Nanobody design against a HesB/YadR/YfhF family protein

The target is a HesB/YadR/YfhF family protein from Sporolactobacillaceae.

Target sequence: MFTVTKRAARFYKKEMELENGEAIRLFVRYGGKAGKNGFSVGVERSGKLDRHCDQTIIDGITFFADPDDRWFLDTVTLDADENLEDVVLTYAND

Starting nanobody, numbered sequentially along the chain: EVQLVESGGGLVQPGGSLRLSCAASGRIFGDYLNGWFRQAPGKGRELVASISSDGSEIYYPDSVEGRFTISRDNAKRMVYLQMNSLRAEDTAVYYCAAIPIDDGRVREYYWGQGTQVTVSS

Structure prediction before any mutation:
């Protein structure tokens, strides 16, 4: 399953103005420059969860993803910098 | 209405070659990448090659780079995977896939049913 740090959760709470109990969908996106070989993590605020998704709760926020994205998301740790200004992605092969 | 059908899998000796084919029907150009994934027993699916709709952007992970080649023929609606210098660790079910391109929308993947590749002495 994907990994999300507490710093990443705090970053998104600030960036998206989320409260505890709210949810974020993670997905694979292609076409960004910040990713690995054109693939990166997409992030979307969502109020609805699918019944058969991967999910975890970090710092009061539910992060969830479709199993079809496991091929990429399982290799990824979603983090943020110390100043909560940017997302930091690390990959299992790195 | 999108359908993907793989063919070309089989049993091959180490060092051998196979060519996989994927016949695509329906609307899979412009909105999707085409890719080949594989899944070994007890493991998750992993991407082994991807190609953009116009063929200009191609990706391979390190484990297969230099050995595998993805290509496409848009007129025939075909995607291919040429696999050379095969190793036992390449043994897996290989899936052709259409991967949604990120535009901020939720879109589904399309998967073929898979073709078995077995590399064994």
């Amino acid at each position: 399953m994907f990994t999300v740090t507490k710093r990443a959760a705090r970053f998104y709470k600030k960036e998206m103005e989320l409260e505890n109990g709210e949810a974020i969908r993670l997905f694979v996106r292609y076409g960004g420059k910040a990713g690995k070989n054109g693939f990166s993590v997409g992030v979307e605020r969502s109020g609805k969860l699918d019944r058969h998704c991967d999910q975890t709760i970090i710092d009061g926020i539910t992060f969830f993803a479709d199993p079809d994205d496991r091929w990429f998301l399982d290799t990824v740790t979603l983090d943020a910098d110390e100043n909560l200004e940017d997302v930091v992605l690390t990959y299992a092969n790195d | 209405e999108v359908q993907l059908v793989e063919s070309g899998g089989g049993l091959v000796q180490p060092g051998g070659s196979l060519r996989l084919s994927c016949a695509a029907s329906g609307r899979i150009f412009g909105d999707y990448l085409n890719g080949w994934f594989r899944q070994a027993p007890g493991k998750g699916r992993e991407l082994v090659a991807s190609i953009s709709s116009d063929g200009s952007e191609i990706y391979y992970p390190d484990s297969v780079e230099g050995r595998f080649t993805i290509s496409r023929d848009n007129a025939k609606r075909m995607v291919y995977l040429q696999m050379n210098s095969l190793r036992a660790e390449d043994t897996a079910v290989y899936y052709c896939a259409a991967i949604p391109i990120d535009d901020g929308r939720v879109r589904e993947y399309y998967w073929g049913q898979g073709t078995q590749v077995t590399v064994s002495s």

All structures and outcomes below are computed predictions, and none has been checked by experiment.

The starting nanobody is the first reference, meaning the best design so far. Against it, Ile101Met in CDR3 is predicted to bind about equally well. Isoleucine only grazes the target's Tyr30, whereas the longer methionine rests against it. The closer contact brings no evident benefit, so Ile101 stays.

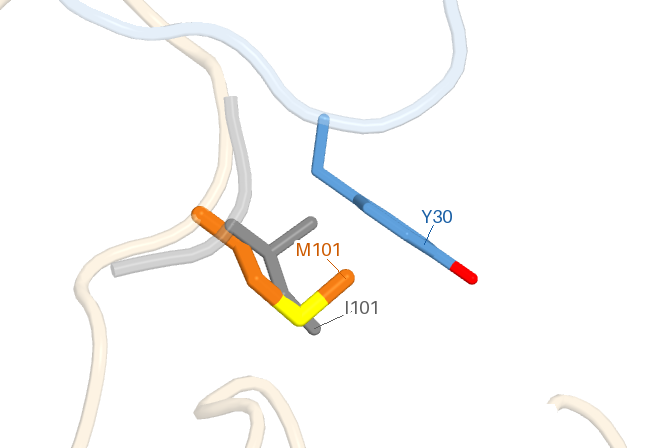
Ile101Met beside target Tyr30, with the old side chain in gray, the new one in orange and the target in blue. Only one of the repeated predictions is pictured each time, with dashes for its possible hydrogen bonds; the text counts only contacts that most of the models share.

With Tyr59Val in CDR2, the modelled interface improves. Both side chains lie against Asn37 in a target loop, so the contacts do not explain the gain, although a large aromatic ring appears unnecessary here. This variant becomes the reference.

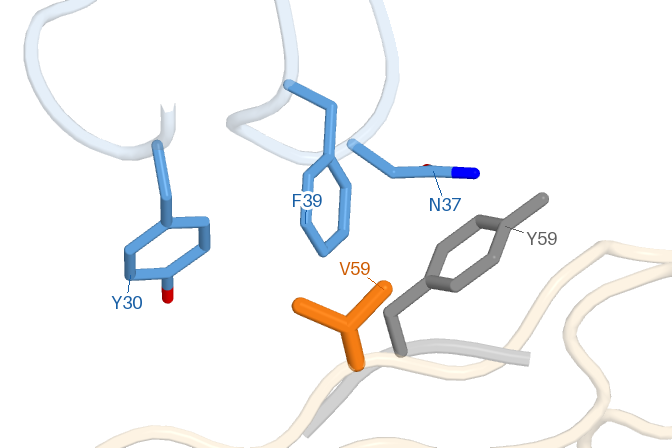
Tyr59Val with target Tyr30, Asn37 and Phe39.

Leu33Gln/Tyr109His is predicted to bind far worse. In the reference, Leu33 of CDR1 sits against the target's Tyr30 and Phe39. Tyr109 of CDR3 meets the target's helical residues Asp68, Asp69 and Trp71, hydrogen bonding to the latter two. The variant cannot be placed reliably on the target, and either substitution could be responsible.

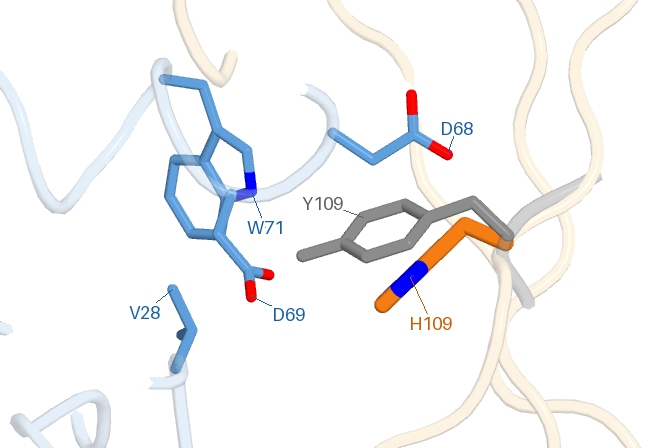
Tyr109His overlaid on the reference pose, near target Asp68, Asp69 and Trp71.

Gly104Leu in CDR3 is predicted to destabilize the complex severely. The glycine has no consistent target contact, yet with leucine no dependable binding pose emerges. Glycine permits backbone angles that other residues resist, so the loop may need its flexibility or small size.

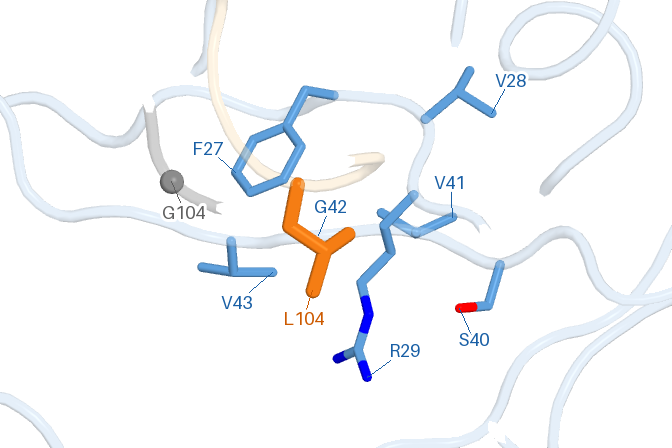
Gly104Leu overlaid on the reference pose, near target Phe27 to Arg29 and Ser40 to Val43.

The modelled interface deteriorates sharply with Tyr109Phe. Only a hydroxyl group is removed, but the nanobody's position becomes uncertain. This suggests that the hydroxyl supports the hydrogen bonding to target Asp69 and Trp71, and that the ring alone is not enough.

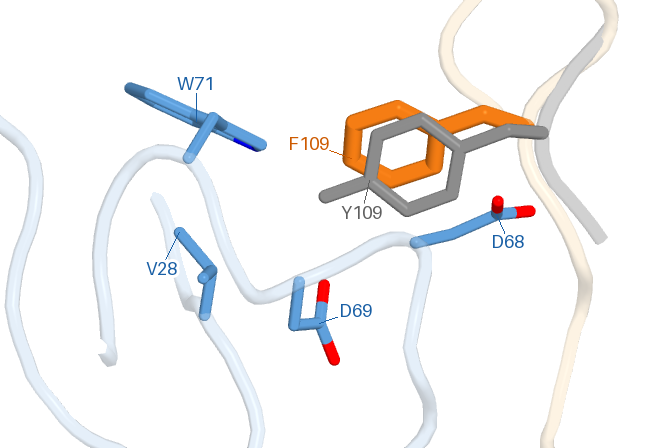
Tyr109Phe overlaid on the reference pose, with target Val28, Asp68, Asp69 and Trp71.

Leu33Ala is predicted to bind much worse. Alanine still touches target Tyr30 but no longer reaches target Phe39, which now meets the binder's Ser50 and Ile99. The hydrogen bond from binder Glu57 to Tyr30 gives way to one involving backbone. These replacements apparently cannot match one leucine spanning both aromatic residues.

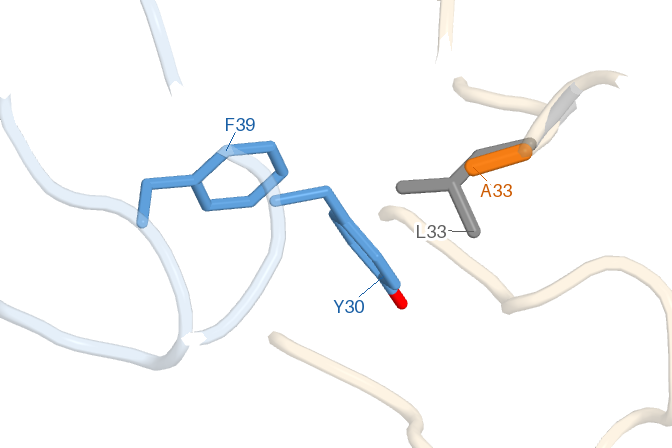
Leu33Ala beside target Tyr30 and Phe39.

Ile101Phe/Tyr109Phe is predicted to destabilize the complex greatly. The pose shifts, with Phe101 against target Tyr30 and Gly31, and Phe109 against target Val28 and Trp71. Binder Ile99 and Asp102 also gain contacts, but the hydrogen bonds made by binder Tyr109, Glu57 and Trp111 disappear. Extra contact around Tyr30 does not seem to make up for the missing hydroxyl.

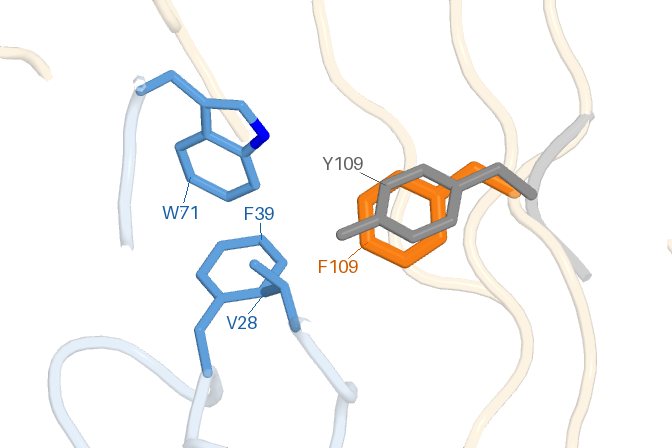
Tyr109Phe with target Val28, Phe39 and Trp71, the earlier binder overlaid on the new pose.

Pro100Val/Arg105Leu, in CDR3, is predicted to bind better. Neither original residue holds a lasting contact, nor does Val100, but Leu105 settles against Phe27 and Arg29 of a target strand. The pose shifts and main-chain hydrogen bonds form, from binder Gly104 to target Tyr30 and from binder Val106 to target Val28, which Val106 also leans against. In exchange, binder Trp111 leaves target Asp68, and binder Tyr109 loses its packing against target Asp69.

The loop now pairs with the target much as a neighboring beta strand would. Leucine may suit this spot because it offers nonpolar surface without placing a positive charge beside Arg29, while removing proline may free the backbone. Their separate contributions are unknown, and both substitutions enter the reference.

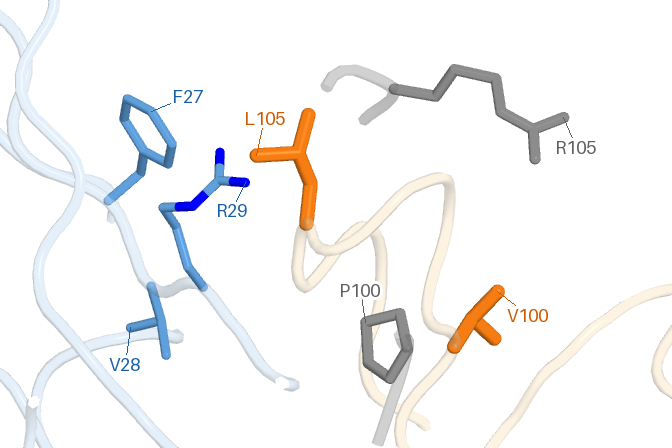
Pro100Val/Arg105Leu with target Phe27, Val28 and Arg29, the earlier binder overlaid on the new pose.

Ile99Leu, also in CDR3, is predicted to stabilize the complex. The side chain merely trades a glancing contact with target Phe39 for one with target Trp71. Farther along the loop, Leu105 gains target Gly42 and Glu44, Arg107 forms a salt bridge with that glutamate, and Val106 loses contact with Phe39. The benefit is probably indirect, with a differently branched side chain letting the loop sit more favorably. Leu99 is carried forward in the new reference.

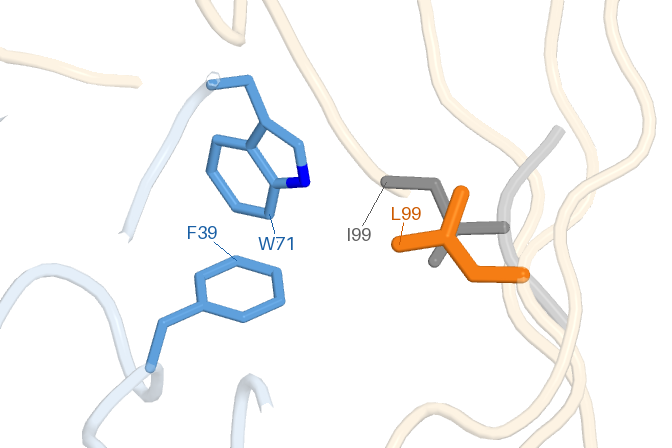
Ile99Leu with target Phe39 and Trp71.

Made on this reference, Tyr109Phe is predicted to bind far worse. Tyrosine hydrogen bonds to target Asp69 and Trp71, while phenylalanine yields no trustworthy pose. The added contacts along the target's strands apparently do not remove the need for the hydroxyl.

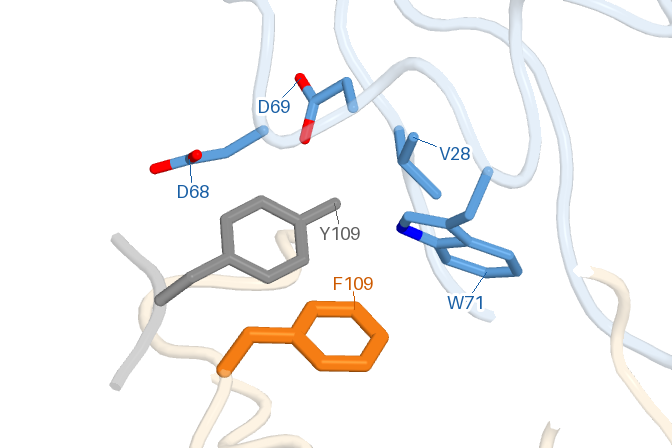
Tyr109Phe with target Val28, Asp68, Asp69 and Trp71.

With Val106Gly/Glu108Arg, the modelled interface deteriorates greatly. Gly106 keeps neither valine's packing nor its main-chain hydrogen bond with target Val28. Binder Gly104 also loses its bond to target Tyr30, and binder Leu105 withdraws from target Arg29 and Gly42. Position 108 has no persistent contact before or after, which makes the lost valine the likelier cause, though the charge reversal may contribute.

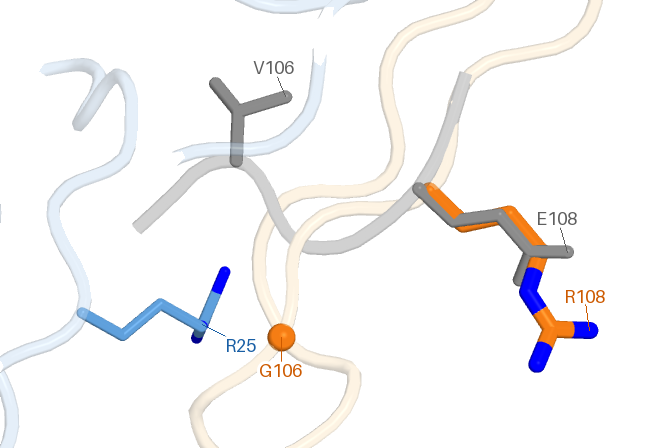
Val106Gly/Glu108Arg with target Arg25, the earlier binder overlaid on the new pose.

Leu33Val/Val106Leu is predicted to destabilize the complex strongly. Val33 keeps target Tyr30 but misses Phe39, as alanine did. Leu106 preserves the contacts with target Val28 and, along with binder Leu99, reaches Phe39, but binder Leu105 loses target Arg29, Gly42 and Glu44. Either substitution could be at fault. Since both remain hydrophobic, length and shape seem to matter too.

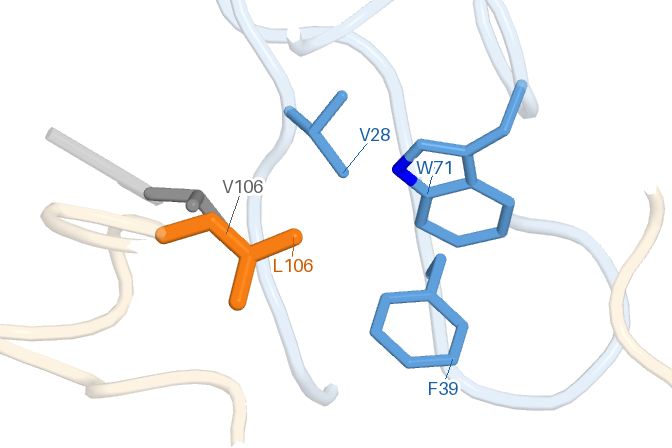
Val106Leu with target Val28, Phe39 and Trp71.

Ile101Leu leaves the modelled interface essentially unchanged. In this reference isoleucine already lies against target Tyr30, and leucine does the same. Together with the methionine result, this suggests tolerance for similarly sized nonpolar side chains. Ile101 is retained.

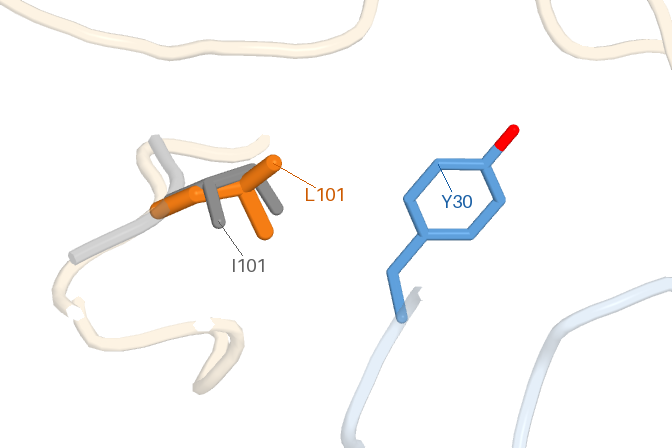
Ile101Leu beside target Tyr30.

Val59Gln is predicted to bind about as well as the reference. Glutamine contacts target Asn37 just as valine does, so this position seems to accept polar as well as nonpolar side chains. The reference keeps Val59.

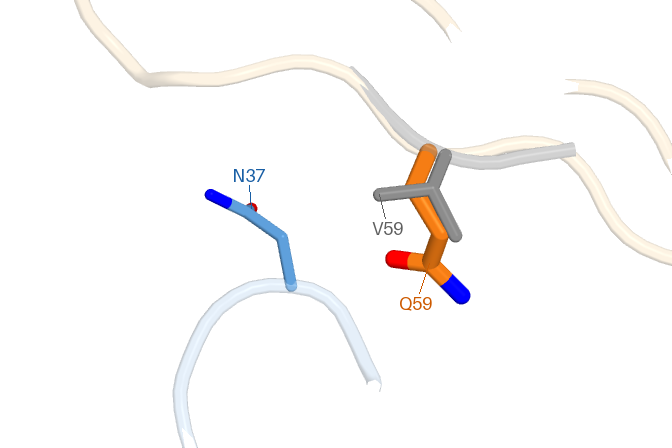
Val59Gln beside target Asn37.

Tyr109Trp is predicted to bind much worse. Tyrosine's fit against target Asp68, Asp69 and Trp71 gives way to an ill-defined complex. Tryptophan is aromatic and can donate a hydrogen bond, but its greater bulk and differently placed donor probably do not suit the site.

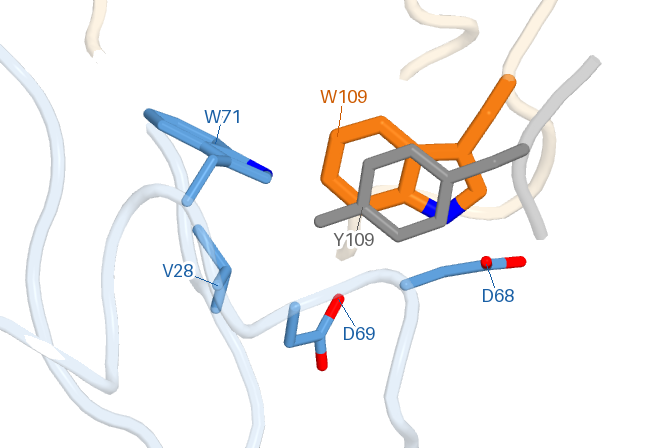
Tyr109Trp with target Val28, Asp68, Asp69 and Trp71.

For Val59Gly/Tyr109Gly, a large destabilization of the complex is predicted. The side chains that met target Asn37 and the target's helical patch are both gone, and no convincing pose remains. The other results at position 109 suggest that losing tyrosine would suffice, leaving the effect of Gly59 unknown.

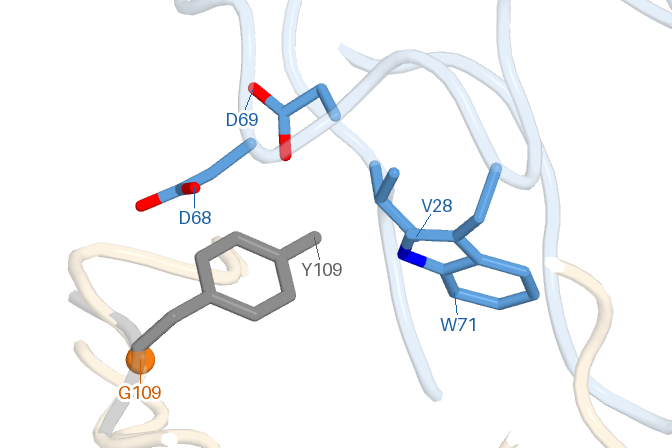
Tyr109Gly overlaid on the reference pose, near target Asp68, Asp69 and Trp71.

The modelled interface deteriorates severely with Tyr109Asn. Asparagine hydrogen bonds to the backbone of target Asp68 but reproduces none of tyrosine's interactions with Asp69 and Trp71. Binder Leu33 and Leu47 both lose target Phe39, and Leu47 also loses Trp71. New contacts, including a backbone hydrogen bond from binder Gly44 to target Asn93, do not compensate. Tyrosine may therefore help hold the wider interface in register.

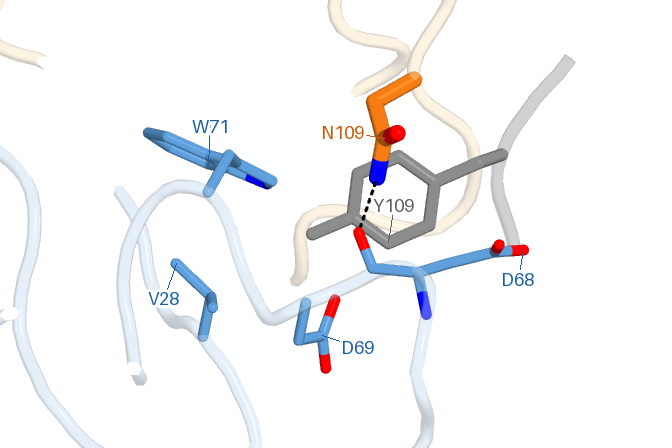
Tyr109Asn with target Val28, Asp68, Asp69 and Trp71.

Tyr109Thr is predicted to bind far worse. Threonine only brushes target Asp68 and makes neither of tyrosine's hydrogen bonds. Binder Leu99 and Trp111 pick up target Phe39 and Trp71, respectively, but binder Leu105 loses target Arg29, Gly42 and Glu44. A hydroxyl on so short a side chain presumably cannot reach the same partners.

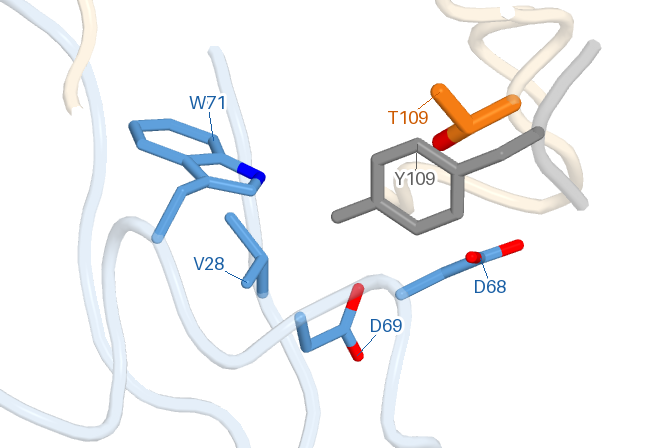
Tyr109Thr with target Val28, Asp68, Asp69 and Trp71.

Val106Asn is predicted to destabilize the complex greatly. The main-chain hydrogen bond to target Val28 survives, but the packing against it does not. Binder Leu105 also loses target Gly42 and Glu44, and binder Trp111 loses the hydrogen bond to target Asp68 that it makes in this reference. Backbone pairing thus appears to need the support of a nonpolar side chain.

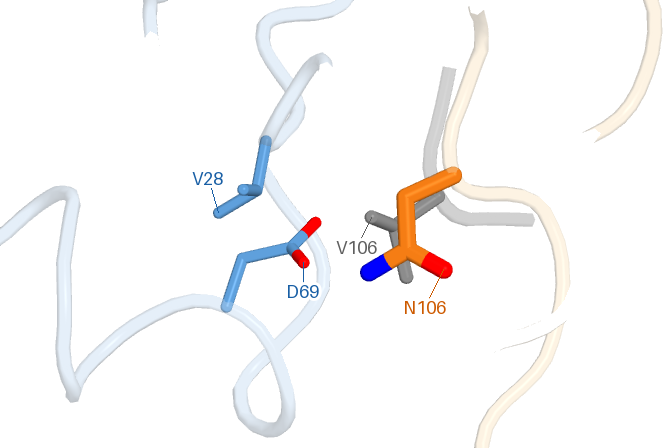
Val106Asn with target Val28 and Asp69.

The best design overall is Tyr59Val/Ile99Leu/Pro100Val/Arg105Leu. It is predicted to bind far better than the starting nanobody, and its interface is modelled with confidence.

Final sequence: EVQLVESGGGLVQPGGSLRLSCAASGRIFGDYLNGWFRQAPGKGRELVASISSDGSEIVYPDSVEGRFTISRDNAKRMVYLQMNSLRAEDTAVYYCAALVIDDGLVREYYWGQGTQVTVSS

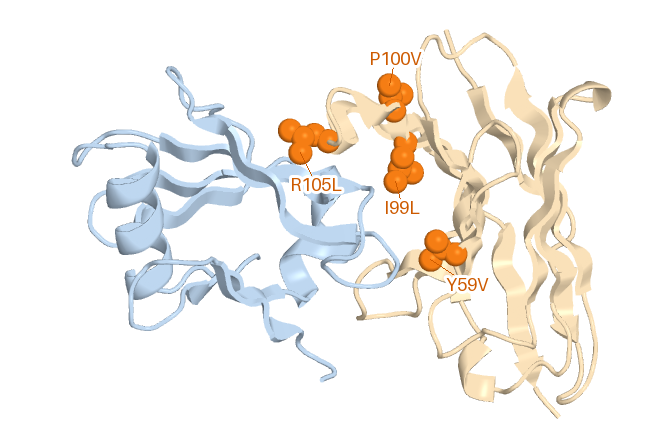
The whole final complex, with the target in pale blue, the binder in pale orange and the substituted side chains as orange spheres.

Against this target, the predictions favor tyrosine at binder position 109, where it combines packing with hydrogen bonds to target Asp69 and Trp71. They also favor hydrophobic cover for the target's aromatic residues. Binder Leu33 spans Tyr30 and Phe39, while the framework's Phe37 and Leu47 meet Trp71, with Leu47 reaching Phe39 as well. Hydrogen bonds from binder Glu57 to target Tyr30 and from binder Trp111 to target Asp68 accompany this packing.

Along the target's strands, the predictions favor a CDR3 that pairs backbone to backbone through Gly104 and Val106, lays Leu105 against target Phe27 and Arg29, and offers the positive charge of Arg107 to target Glu44. Binder Leu99 and Val100 go with this arrangement while making little or no direct contact. There is more freedom at binder position 59, which accepts valine or glutamine, and at 101, which accepts medium-sized nonpolar residues. The predictions argue against replacing the binder's Tyr109, even conservatively, shortening Leu33, adding bulk at Gly104, or giving up the nonpolar side chain of Val106.